Engineer: The target is a HAD family hydrolase from Eubacteriales, or possibly one domain of it: MYKVAIFDLDGTLLNTLKDLADACNFALRSHGFSEHQIDEYKYFLGNGVYKLVERALPMDKKDGETVDKVLTEFKKYYEKHKSDFTKPYDGIEELLIALKETGIKTAVVSNKPHEFAVEIVERYFGKSFDIVFGKREGYLAKPDPTTVIETLNHFKCKKEEAVYIGDSDVDMFTGKNAGLFSIGVAWGFRGARELSAAGANKIVYTSEELLSEIIK

The starting design is a 64-residue minibinder: HPLLDGVRRADRADNNNEAVRRVIAMARSAIRQFQPEMGDGGSEEQKAALQEIILILYRARAKL

Folding the sequences together gives this model.
Amino acid sequence: MYKVAIFDLDGTLLNTLKDLADACNFALRSHGFSEHQIDEYKYFLGNGVYKLVERALPMDKKDGETVDKVLTEFKKYYEKHKSDFTKPYDGIEELLIALKETGIKTAVVSNKPHEFAVEIVERYFGKSFDIVFGKREGYLAKPDPTTVIETLNHFKCKKEEAVYIGDSDVDMFTGKNAGLFSIGVAWGFRGARELSAAGANKIVYTSEELLSEIIK
Amino acid sequence: HPLLDGVRRADRADNNNEAVRRVIAMARSAIRQFQPEMGDGGSEEQKAALQEIILILYRARAKL
């Protein structure tokens, strides 16, 4: 049984795909750029919002000035619309309640901007998490393990007593880089094939399977 | 384990919302009683019993 469970947010706890895609498409359109199909955003997400916008722009329009303009518009829209269609994945709310009643500490570590991550976690999960870290100024994005290591230090937890849970190759690399057992959730944005190729220690298909693995 | 046996009996009794809430209450109480016993590490039988109670709690909440 692990003492600490550390979760990714987008594509793991919350299905944020449509709201993130809508915000990016709004920002692209506002600056005269072509939109993308919502499902294409599964492959643009995971490395932070700057990278999301850069990936969504045409190959010849990825300069820093253009990315910054579109990103500013993305953030303005997303601030107002981040919970329009966003929902927890099936069984996540019940999983978090069970972990809390079992005394397992929980954290969120996300490449989502910190202010948005804190707000959206509070909105959907209240005080279910002991720590919430989004992308903060002065910290490298995942797969850099620094924020995960900081989370372990906060709980005074050994890496072998913690587990990392996410839905993409970035998450599996983050868990490896921090020295944690990594669980890939197949229901998210990327699926079992990517998770396996990235070296997931375990792949789960339901929230019950995830709970069973965490309390093992 | 006696705590697990009690939770199992409640879980099997009925499937209406009152019975499900009763299972939740019993499972929560059992988990709290287990945590002092597990503080310094428990037997494999105690760990397995606690794990089953946690899963029963999870499934019961999902029914509501």

Where does it sit?

Analyst: On a mostly helical site, where the target's hydrophobic L95, L211 and I215 lie among the acidic E94, E101 and E208. Binder helix 3 makes most of the contacts, helped by helix 2. All structures and outcomes here are computed, not measured. Each round is compared with the reference, the best design so far.

Engineer: First comes R28→A/G41→N/K47→Q in the binder. R28, on helix 2, forms a salt bridge with target E101, while G41 in a loop and K47 on helix 3 make no steady contact. Is this harmful or helpful?

Analyst: Very harmful, the prediction suggests. No reliable bound arrangement emerges. Losing the salt bridge is a plausible cause, but the three mutations aren't separated.

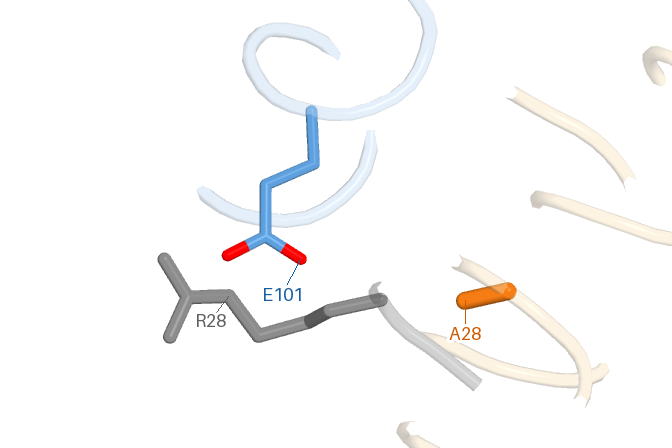
R28→A near target E101, overlaid on the earlier pose, with the old side chain gray, the new one orange and target residues blue. These views use one predicted model apiece and draw its polar contacts as dashes; the text counts only contacts that most of the models share.

Engineer: Binder Y58, on helix 3, rests against target E94, L95, S207, E208 and L211. Explain briefly how Y58→R changes binding.

Analyst: It sharply erodes predicted binding, and the binder can't be placed with confidence. A flexible, charged arginine probably covers the two leucines poorly compared with a ring.

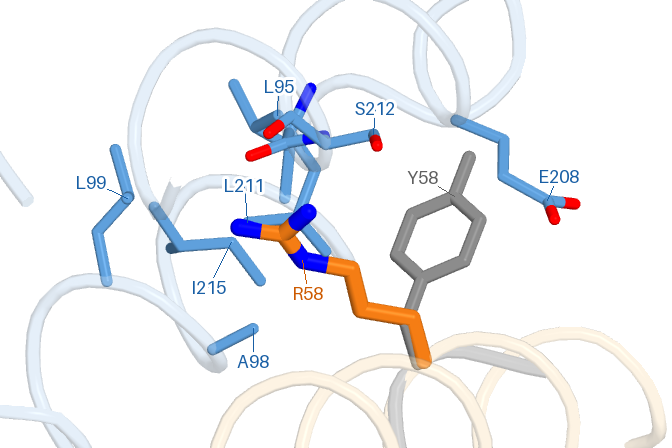
Y58→R overlaid on the earlier pose, near target L95, E208 and L211.

Engineer: Its neighbor L57 only grazes target E101. What is the expected affinity change for L57→V?

Analyst: A large decrease, with no dependable pose. That faint contact doesn't explain it. Valine branches close to the backbone, which may unsettle the helix.

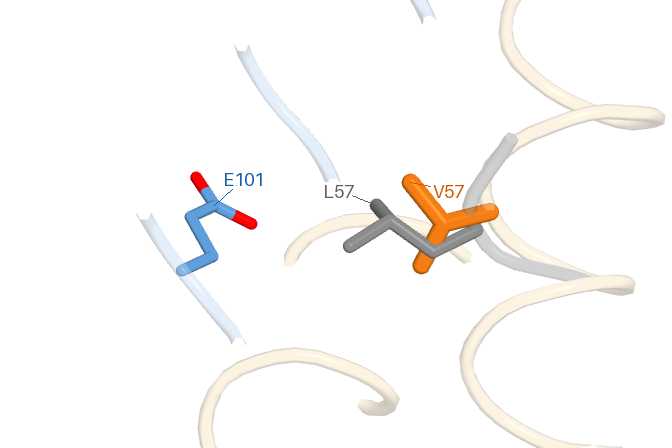
L57→V overlaid on the earlier pose, beside target E101.

Engineer: I54→T/L57→F changes that leucine again, along with helix 3's I54, which lies against target T102, L211 and I215. Harmful or helpful?

Analyst: Strongly harmful, as modelled, leaving the interface unresolved. Threonine may be too polar for that patch, though the bulky phenylalanine could contribute.

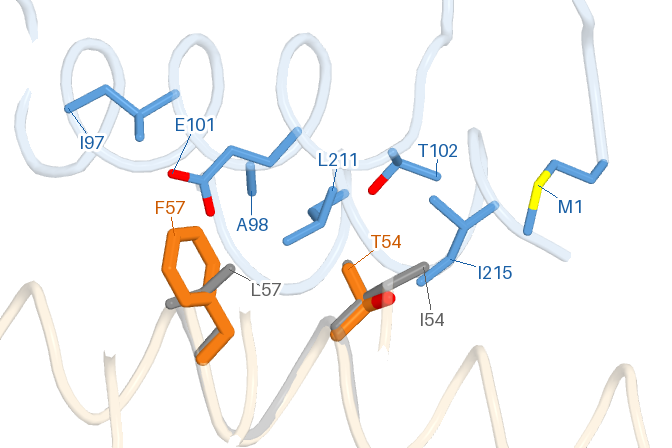
I54→T/L57→F overlaid on the earlier pose, near target E101, T102, L211 and I215.

Engineer: Next is Q51→F/L57→R/R61→L, all on helix 3. Q51 touches target I215 and K216, hydrogen-bonding to the I215 backbone. L57 brushes target E101, while R61 salt-bridges it and touches I97. How does binding change?

Analyst: Predicted binding erodes severely, and no convincing complex forms. The replacements can't keep the hydrogen bond or R61's salt bridge, but the blame can't be apportioned.

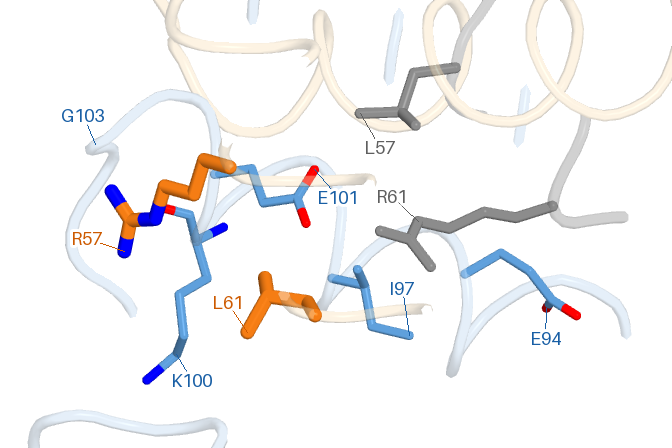
L57→R/R61→L overlaid on the earlier pose, near target E94, I97 and E101.

Engineer: Binder R59, on helix 3, pairs with the charge of target E208. What affinity change is expected for R59→P?

Analyst: A large decrease, with no trustworthy placement. Proline removes the charge and probably disrupts the main binding helix too.

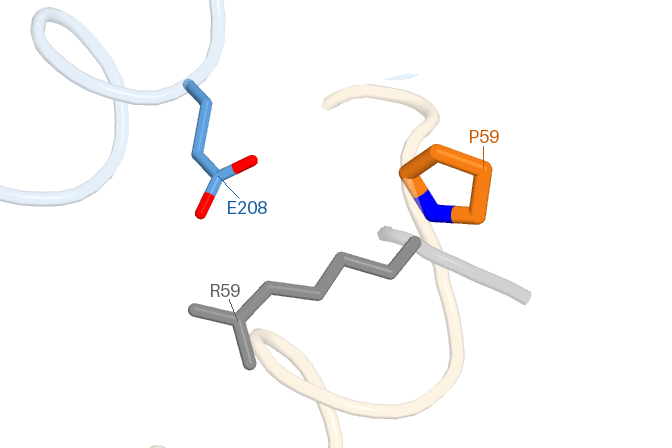
R59→P overlaid on the earlier pose, beside target E208.

Engineer: Back to binder Y58, over target L95 and L211. Is Y58→W harmful or helpful?

Analyst: Harmful in the prediction, though less so than arginine. The pose is uncertain. Tryptophan stays aromatic but may be too large for the space.

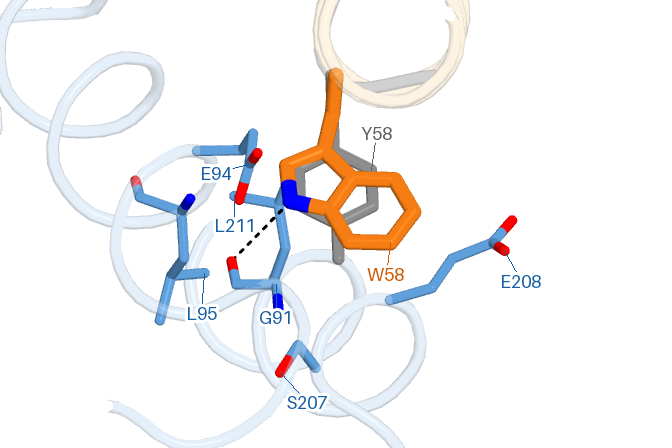
Y58→W with target E94, L95, E208 and L211.

Engineer: How does I54→T alone change binding, given that isoleucine's contacts with target T102, L211 and I215?

Analyst: It greatly erodes modelled binding, leaving no clear docking position. So threonine does damage even without L57→F, likely because it is smaller and puts a hydroxyl against hydrophobic side chains.

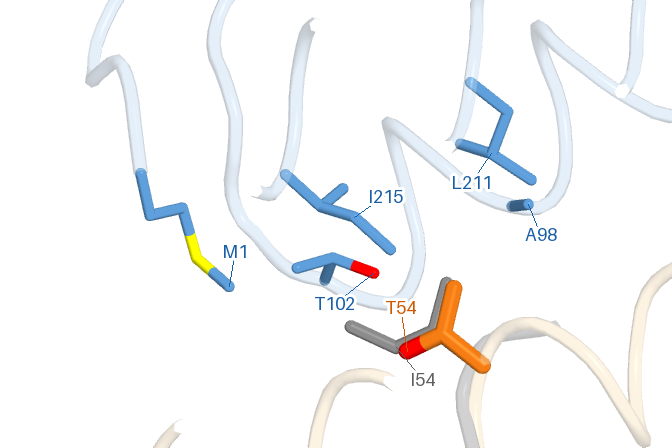
I54→T overlaid on the earlier pose, near target T102, L211 and I215.

Engineer: The reference is still the starting design. Its A62, on helix 3, just reaches target E94. What is the expected affinity change for A62→R?

Analyst: A large increase, and this becomes the reference. R62 forms salt bridges with target D90 and E94 and lies against G91. Its length and positive charge appear to suit an acidic patch that alanine can't engage.

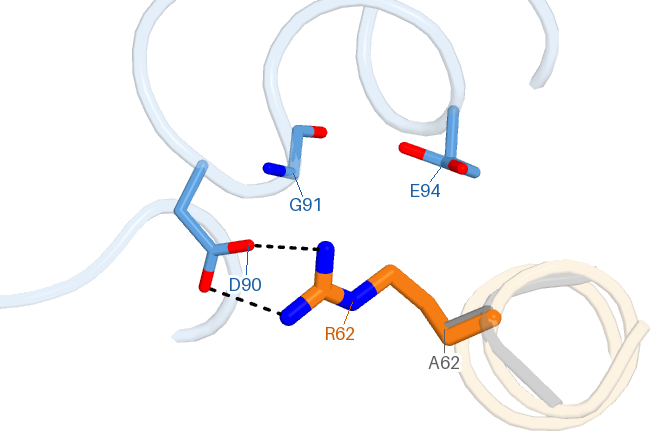
A62→R with target D90, G91 and E94.

Engineer: Now R28→E/M38→W/L55→A. R28 pairs with target E101, M38 on helix 2 skims target T102, and L55 on helix 3 covers target L211, S212 and I215. Harmful or helpful?

Analyst: Very harmful, by prediction, with no settled pose. Glutamate may repel E101, and alanine would give up hydrophobic packing, but none of the three is isolated.

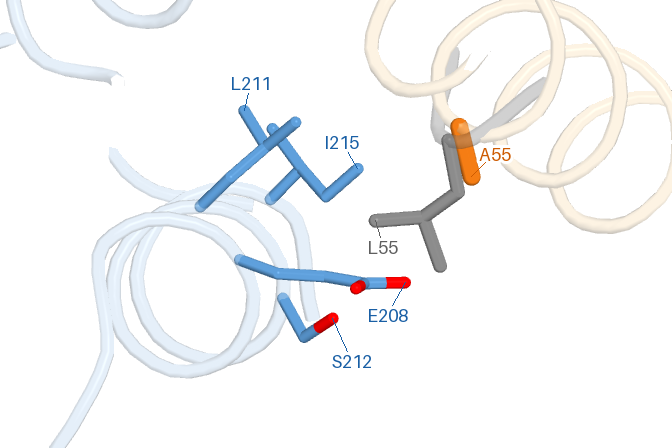
L55→A with target E208, L211, S212 and I215.

Engineer: In V20→R/K47→E/Y58→F, V20 on helix 2 and K47 have no lasting target contact. Y58 has its usual packing and here also hydrogen-bonds to the backbone of target E208. How does this change binding?

Analyst: It leaves predicted binding about as is, so the reference stays. F58 touches the same five residues without the hydrogen bond, and R20 and E47 remain out of contact. The ring seems to matter more than the hydroxyl.

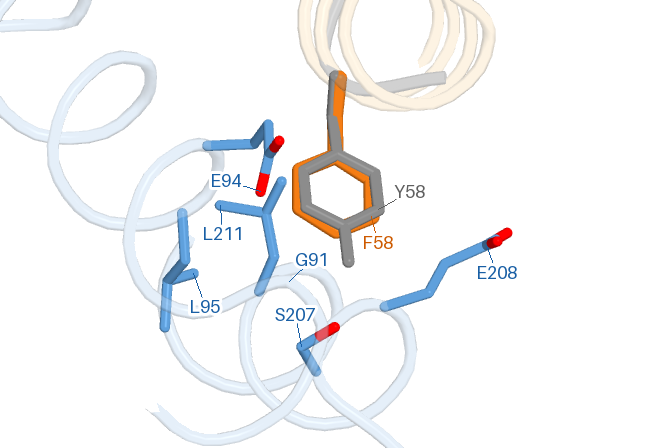
Y58→F with target E94, L95, S207, E208 and L211.

Engineer: Binder F34 and P36, on helix 2, don't consistently touch the target. What affinity change is expected for F34→L/P36→A?

Analyst: An increase, and both carry forward. Neither new residue makes steady contact, so the interface offers no explanation. Replacing proline may stabilize the helix, but the pair's effects aren't separated.

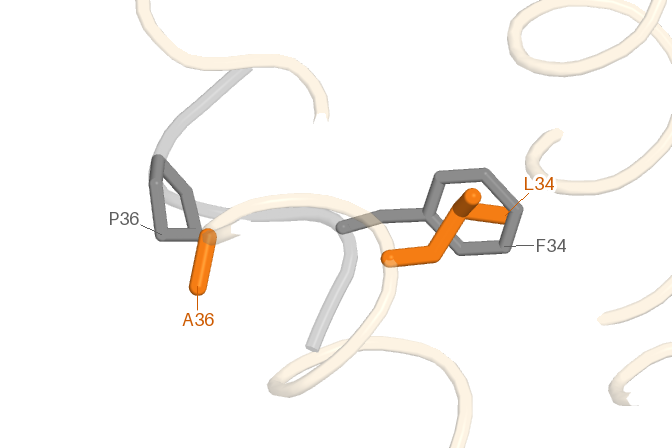
F34→L/P36→A, with no target residue near enough to draw.

Engineer: D14 sits in a binder loop, also off the interface. Is D14→A harmful or helpful?

Analyst: Helpful, according to the prediction, and it joins the reference. A14 makes no steady contact either. Binder R62's salt bridge to target E94, which had lapsed, reappears, but any link would be indirect.

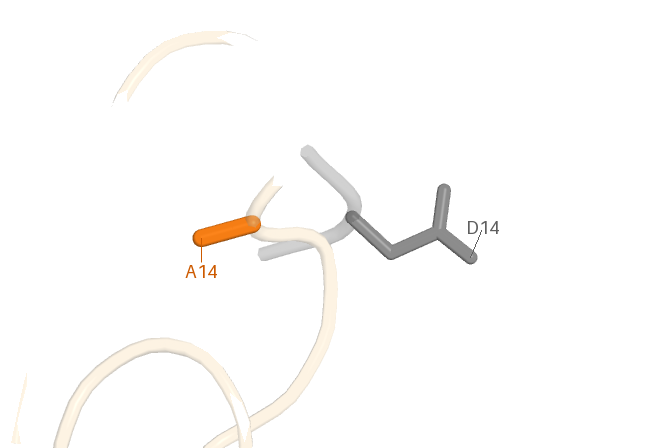
D14→A, with no target residue close enough to show.

Engineer: With that reference, Y58 still covers target L95, L211 and their neighbors. Explain briefly how Y58→Q changes binding.

Analyst: It erodes computed binding badly, and the placement becomes unreliable. Like arginine, glutamine is polar and flexible, and probably can't replace the ring's broad packing surface.

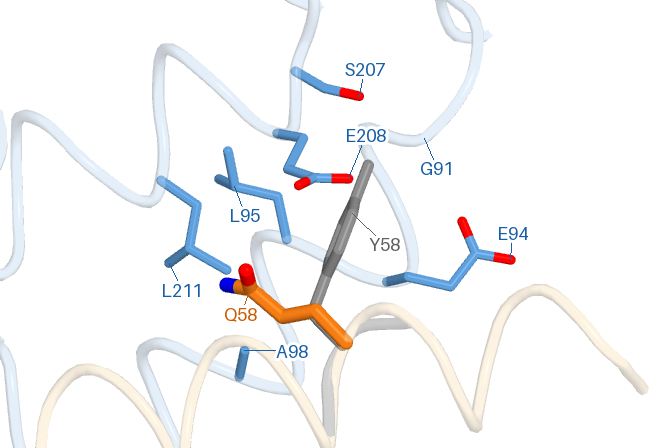
Y58→Q overlaid on the earlier pose, near target E94, L95, E208 and L211.

Engineer: Consider R8→Q/V20→R/L57→G. R8, on helix 1, and V20 lack steady contacts, while L57 now leans on target E101. What is the expected affinity change?

Analyst: An increase, so all three are kept. None of the new residues steadily touches the target. Binder R61 gains contact with target E94, while R62 loses its salt bridge there. These shifts don't clearly explain the gain, and no single mutation can be credited.

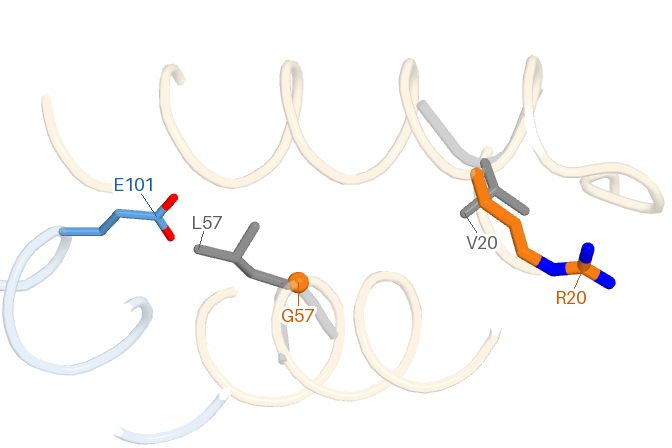
L57→G/V20→R with target E101.

Engineer: Which design ranks highest overall?

Analyst: That one, with predicted binding far better than the start's. It carries R8→Q/D14→A/V20→R/F34→L/P36→A/L57→G/A62→R, and its sequence is: HPLLDGVQRADRAANNNEARRRVIAMARSAIRQLQAEMGDGGSEEQKAALQEIILIGYRARRKL

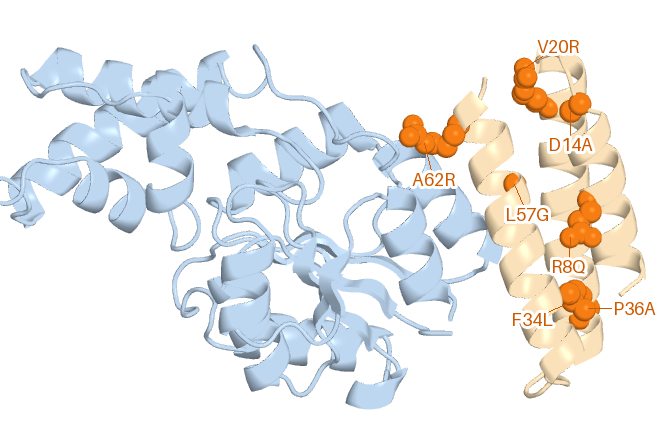
The whole final complex, with the target pale blue, the binder pale orange and side chains that differ from the start as orange spheres.

Engineer: What does this target want from a binder?

Analyst: The predictions favor a helix with a hydrophobic center and positive edges. Binder I54 and L55 cover target L211 and I215, and tyrosine or phenylalanine at 58 covers target L95 and L211. Around them, binder R28 and R61 pair with target E101, R59 with E208, and R62 with D90 and sometimes E94. Binder Q35 and Q51 add contacts at target T102 and I215, respectively. The evidence is cleanest for positions 54, 58 and 62.

They disfavor polar replacements at 54 or 58, tryptophan at 58 and proline at 59, as well as combinations that strip away the interface arginines. Valine at 57 also fares poorly, although the top design has glycine there, so leucine itself appears dispensable.